The target was a single-stranded DNA-binding protein from Pedobacter.

Target sequence: MKNVINKVTLTGNAGTEVQIKNFTEKQKLARVSLAVNEYYKNIKGEPVKRTHWFQLVFWNEHADRALDTIKKGTRLTIEGRLQSLNYETKKGLKRQVTEIVVQTMQAINN

Starting minibinder sequence: ESEEERFERLKKGAVEAAKKGITAIVSWVEDNLDELAELSEKNLERLYAAILTVFPNNPASPIFDLDEEIQEYKKELQ

All structures and effects on binding described here were computed, and should be read as plausible estimates rather than measurements.

The first mutant combined N58→L in a binder loop with D67→E in helix 4, and was predicted to be neutral. Residue 58 only grazed the target in either form. The longer E67 still lay against target K21 but lost the salt bridge to it, suggesting that this charge pair was dispensable. The starting design was retained.

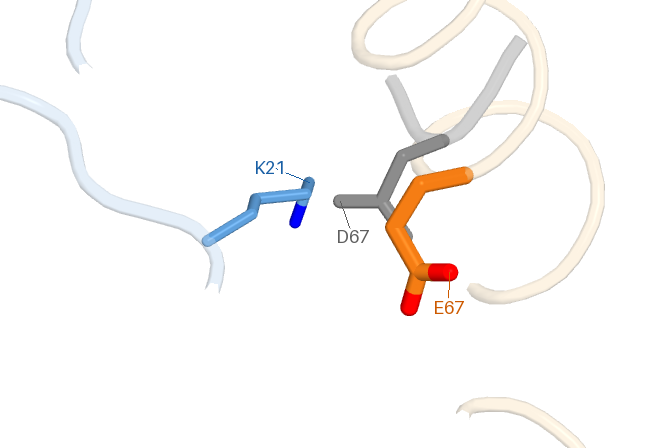
D67→E beside target K21, with the old side chain in gray, the new one in orange and target residues in blue. These views use one predicted model apiece and draw its polar contacts as dashes; only those that persist from model to model count as bonds in the text.

Computed binding went down with L52→D in helix 3 and A60→G in helix 4, and the mutant could not be placed reliably on the target. L52 had rested against target F23 and W59, and A60 against target L29, V57 and W59. Adding a charge and removing a methyl group could each have disrupted the fit to this hydrophobic patch.

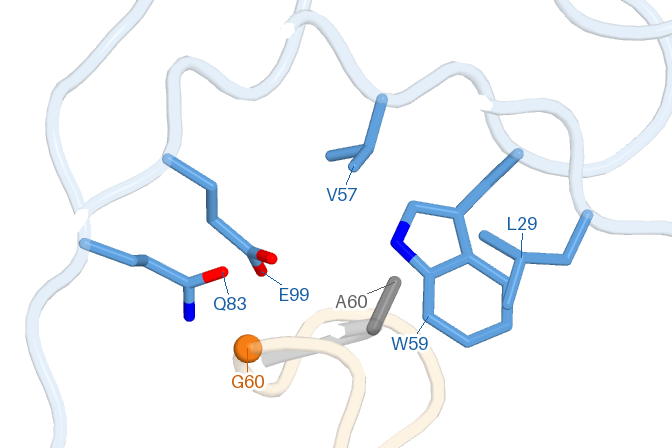
A60→G, overlaid on the earlier design's pose, with target L29, V57, W59, Q83 and E99.

The pairing of I22→T in helix 2 with D67→A left predicted binding essentially unchanged and was not kept. T22 preserved the isoleucine's contacts with target L85 and Y87. A67 gave up the salt bridge to target K21 but touched target F23, while binder E68 paired with the lysine instead, perhaps compensating.

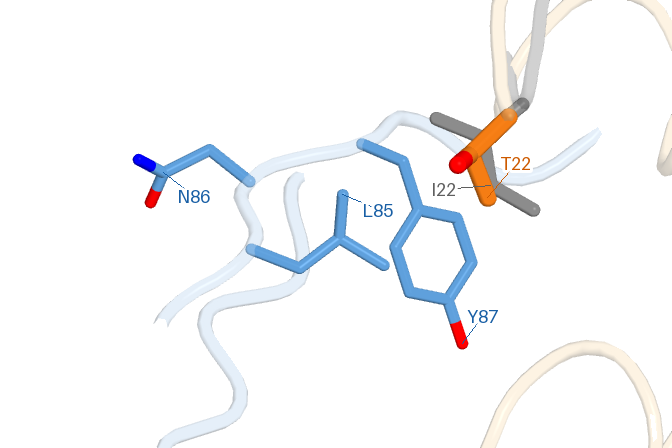
I22→T with target L85, N86 and Y87.

Together, D31→E in helix 2, P59→N in the loop and F64→N in helix 4 were predicted to be deleterious, leaving the binding mode uncertain. D31 had formed a salt bridge with target K90, and P59 had touched target Q83 and L85. F64 had spanned target Q19, K21, L29, A30 and R31, so replacing its ring with a small polar group was a plausible, though not isolated, cause.

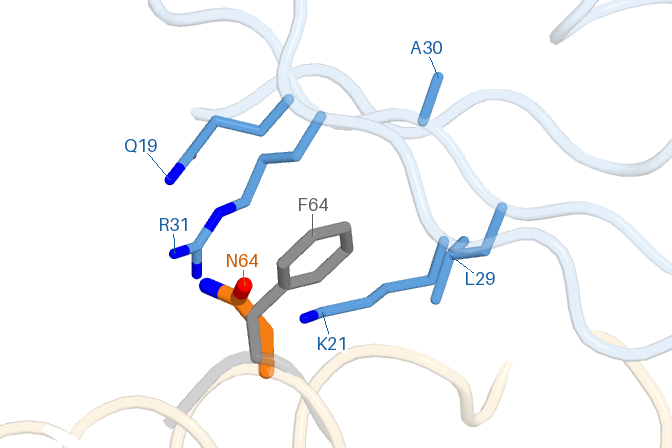
F64→N, overlaid on the earlier design's pose, with target Q19, K21, L29, A30 and R31.

With A49→L in helix 3 and P62→I in helix 4, computed binding went up. L49 kept the alanine's contact with target F23 and extended to target Q27, while I62 lay against target Y87 where the proline had met target L85. The larger hydrophobic side chains probably covered these surfaces better, and the mutant became the best design so far.

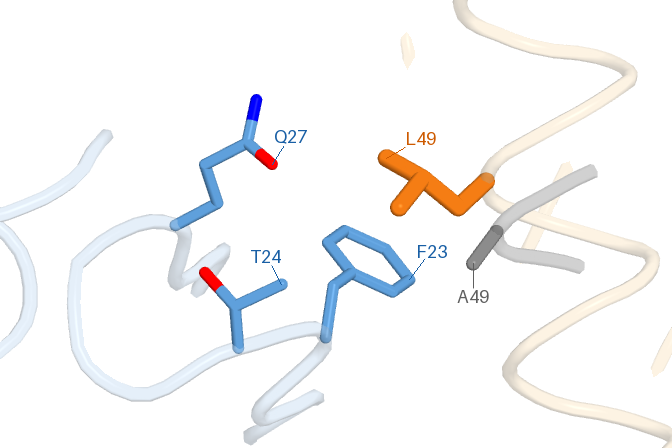
A49→L with target F23, T24 and Q27.

Adding T23→Q in helix 2 and E45→A in helix 3 was predicted to be beneficial, and both were carried forward. Q23, like the threonine, touched target E88 and hydrogen-bonded to its backbone, and residue 45 remained peripheral. These contacts did not explain the gain, although elsewhere binder A60, I62 and I63 picked up hydrophobic contacts with target V57, L85 and F23, respectively.

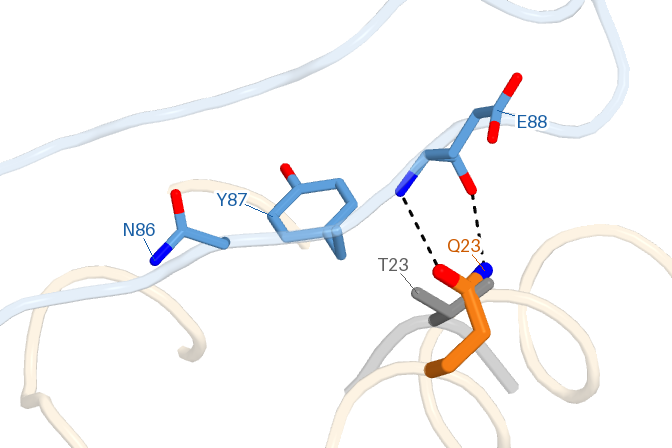
T23→Q with target N86, Y87 and E88.

A mutant carrying I22→T and I62→D was predicted to be strongly deleterious, and its position on the target was poorly defined. Both isoleucines had contacted target L85 and Y87. Since T22 had been tolerated in an earlier background, the likelier cause was D62, whose carboxylate would be costly to bury against this largely nonpolar surface.

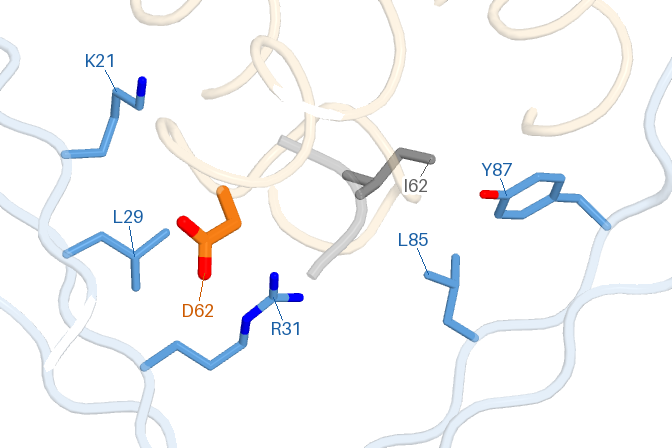
I62→D, overlaid on the earlier design's pose, with target K21, L29, R31, L85 and Y87.

The mutations P59→V and E68→V lowered computed binding. V59 still met target L85 but lacked the proline's contact with target S84, and V68, in helix 4, lost the salt bridge to target R31. Binder I22 and I62 also slipped off target L85, so the cost may have spread beyond the mutated sites.

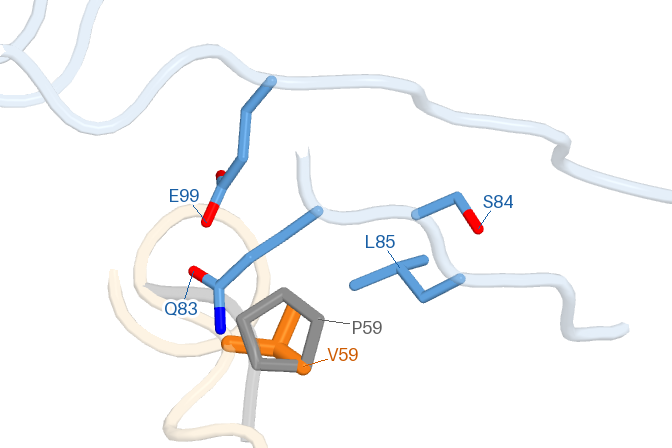
P59→V with target Q83, S84, L85 and E99.

Computed binding also fell when E3→D in helix 1 was combined with P59→H. Residue 3 made no lasting contact with the target in either form. Whereas P59 had sat against target S84 and L85, H59 only brushed target Q83 and L85, suggesting that the imidazole fitted poorly beside this strand.

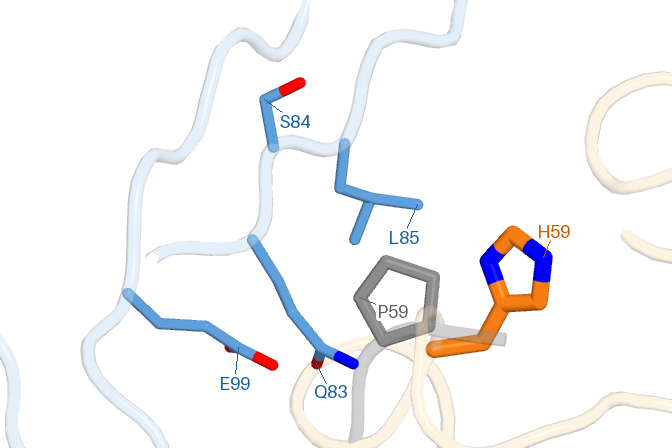
P59→H with target Q83, S84, L85 and E99.

The triple mutant E30→R, A45→V and L52→I was predicted to be deleterious. In helix 2, R30 hydrogen-bonded to the backbone of target T89 instead of K90, and binder D31 lost its salt bridge to K90, possibly because a positive charge now lay nearby. V45 gained contact with target F23, but I52, branched closer to the backbone than leucine, no longer reached target W59.

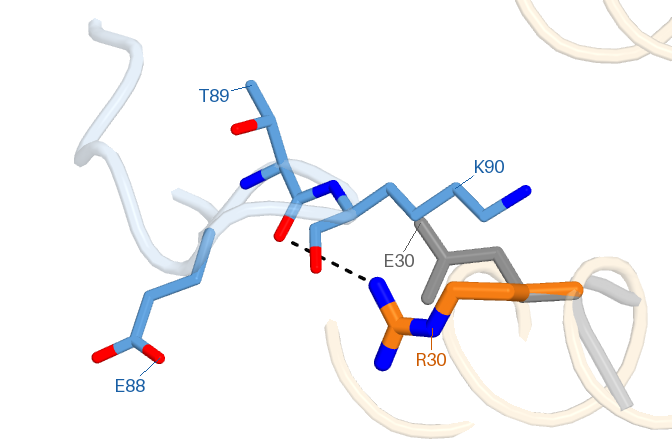
E30→R with target E88, T89 and K90.

Two conservative mutations in helix 4, A60→T and I63→L, brought computed binding down. T60 retained contact with target L29, V57 and W59, but hydrogen-bonded to target E99 through its side chain rather than its backbone. L63 largely withdrew from target F23. Either a hydroxyl beside the hydrophobic patch or the looser fit against F23 could have been responsible.

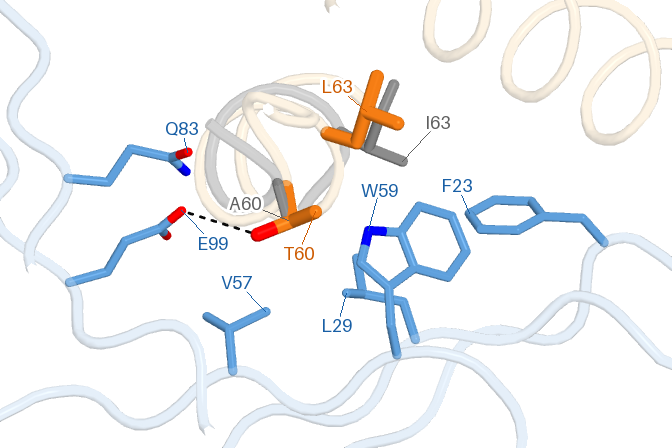
A60→T and I63→L with target F23, L29, V57, W59, Q83 and E99.

The combination of Y48→I, L52→W and A60→L was predicted to be deleterious. I48 stayed on target F23, as the tyrosine had, and W52 added target Q27 to its contacts with F23 and W59. L60 occupied the alanine's patch but lost the backbone hydrogen bond to target E99, and binder P59 left target L85. The added bulk may have displaced the loop.

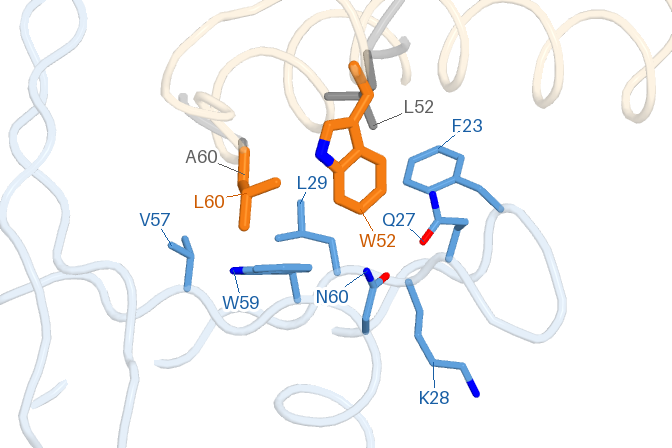
A60→L and L52→W with target F23, Q27, K28, L29, V57, W59 and N60.

Introducing P59→N with A60→P raised computed binding and gave a new best design so far. N59 kept contact with target L85 and added a hydrogen bond to the backbone of target S84. P60, lacking an amide hydrogen, gave up the bond to target E99 but still lay on target L29, V57 and W59, and its ring may have stabilized the start of helix 4. This made P59→N a less likely cause of the earlier loss alongside D31→E and F64→N.

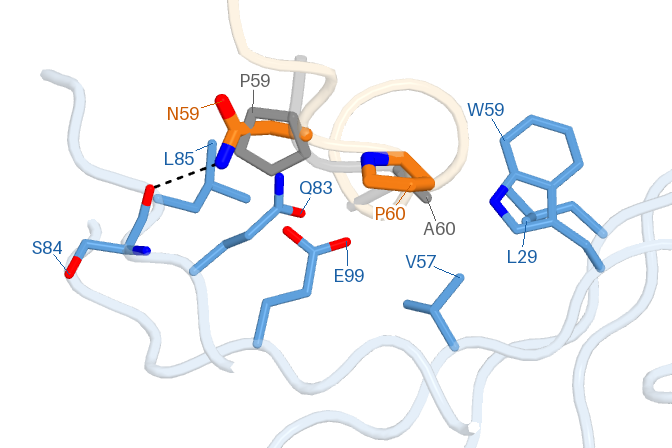
A60→P and P59→N with target L29, V57, W59, Q83, S84, L85 and E99.

The reversions L49→A and N59→P were predicted to be strongly deleterious. A49 lost target F23, and P59 exchanged the asparagine's contacts with target S84 and L85 for target W59. Binder P60 moved off target L29 and W59, and binder N57 lost its hydrogen bond to target Q83. Consecutive prolines, absent from the starting design, may have forced the loop out of position.

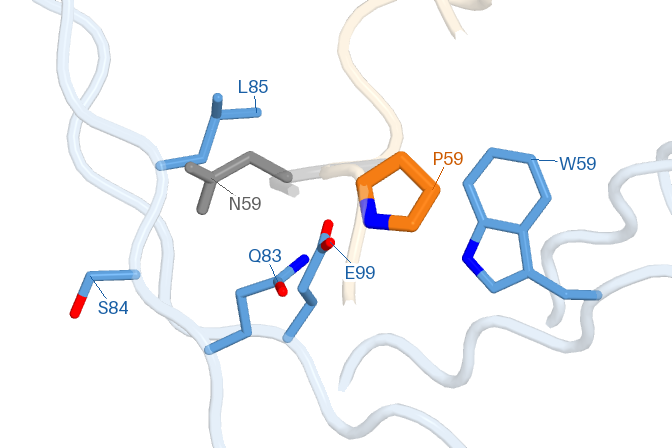
N59→P with target W59, Q83, S84, L85 and E99.

Computed binding rose with S27→D in helix 2, F55→I in helix 3 and P56→G in the loop, and all three were adopted. None of the original residues had engaged the target steadily; D27 merely skirted target E88 and K90, G56 grazed target W59, and I55 remained out of contact. However, binder N57 gained a hydrogen bond to target W59, and binder N59 bonded to target Q83. The benefit may therefore have been indirect, perhaps through a more flexible loop.

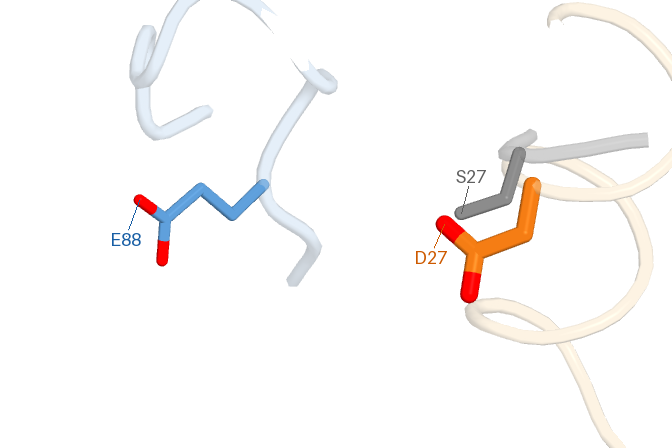
S27→D with target E88.

In helix 2, Q23→R and E30→F sharply reduced computed binding. Q23 had touched target Y87 and hydrogen-bonded to the backbone of target E88, whereas R23 made no persistent contact. F30 still lay against target T89 and K90, but could not reproduce the glutamate's hydrogen bond to the K90 backbone. The helix thus appeared to have lost polar anchors on the target's main chain.

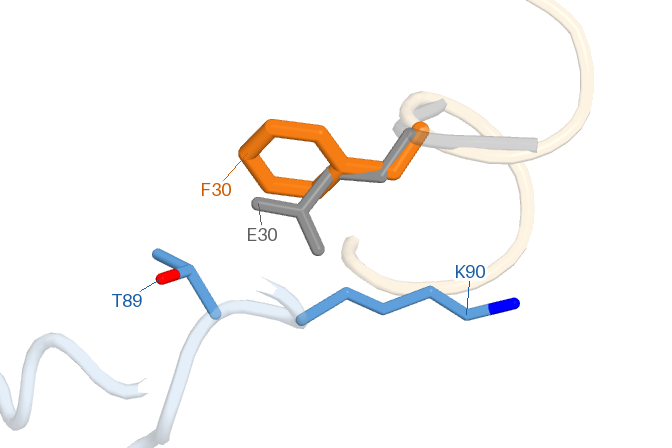
E30→F with target T89 and K90.

A large drop in computed binding followed P60→I and D65→I in helix 4. I60 remained on target L29 and W59, trading target V101 for V57. I65 still touched target Y87 but lost the aspartate's hydrogen bond to it, along with the salt bridges to target R31 and R95. Leaving these arginines without that partner probably mattered, although the mutation at 60 could have contributed.

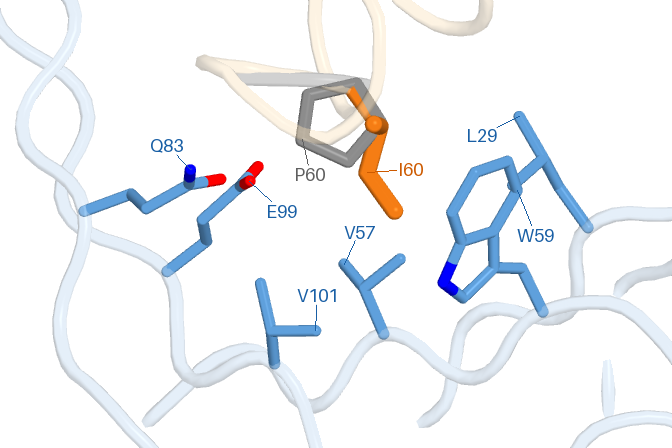
P60→I with target L29, V57, W59, Q83, E99 and V101.

The pair L52→P and F64→L was predicted to be strongly deleterious. P52 lost the leucine's contacts with target F23 and W59 and may also have distorted helix 3. L64 kept target K21, L29 and R31 but fell short of Q19, I20 and A30, which the broader aromatic ring had covered.

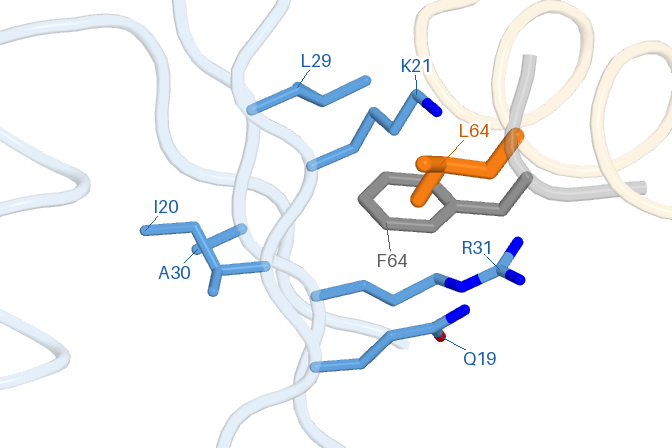
F64→L with target Q19, I20, K21, L29, A30 and R31.

The mutant with K11→R in helix 1 and D27→N was predicted to be neutral and was not retained. Residue 11 stayed clear of the target, while N27 brushed target E88 and lost the aspartate's faint contact with target K90. The negative charge at 27 therefore seemed to contribute little.

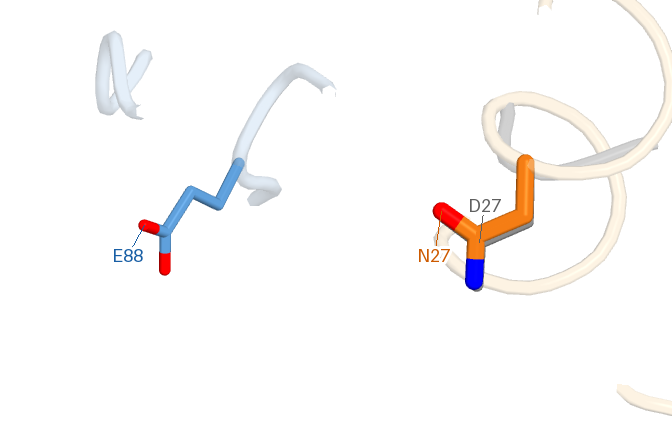
D27→N with target E88.

The best design overall carried T23→Q, S27→D, E45→A, A49→L, F55→I, P56→G, P59→N, A60→P and P62→I. It was predicted to bind far better than the starting design, through a confidently modelled interface.

Final sequence: ESEEERFERLKKGAVEAAKKGIQAIVDWVEDNLDELAELSEKNLARLYLAILTVIGNNNPSIIFDLDEEIQEYKKELQ

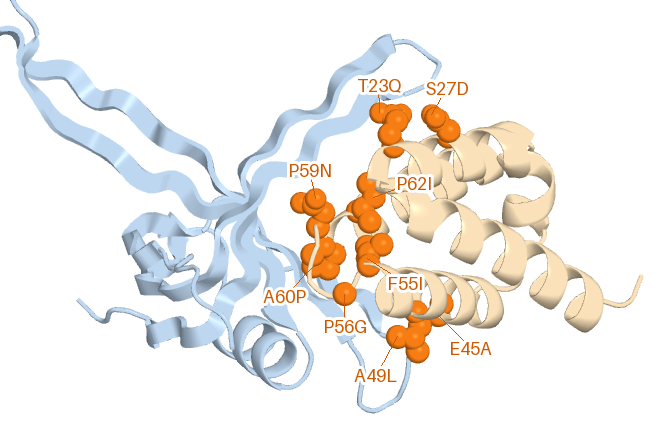
The final complex, with the target in pale blue, the binder in pale orange and side chains that differ from the start as orange spheres.

Because mutations were always combined, individual preferences remained inferences. The predictions favored hydrophobic coverage of target F23 and W59 by binder L52, supported at F23 by Y48, L49 and I63. They also favored a compact proline at 60 against target L29 and W59, isoleucine at 62 against target Y87, and a broad aromatic ring at 64 across target Q19–K21 and L29–R31.

Around this core, the predictions favored specific polar partners: binder N57 and N59 for target W59, Q83 and S84; Q23 and E30 for the backbone of target E88 and K90; and acidic residues at 31 for target K90, at 65 for target R31 and R95, and at 68 for R31. Positions 11, 27 and 67 appeared more permissive. The changes to avoid, on these predictions, were a charge at 52 or 62, proline within helix 3 at 52, bulky residues at 60, consecutive prolines at 59 and 60, a smaller residue at 64, and removal of the polar anchors at 23, 30 and 65.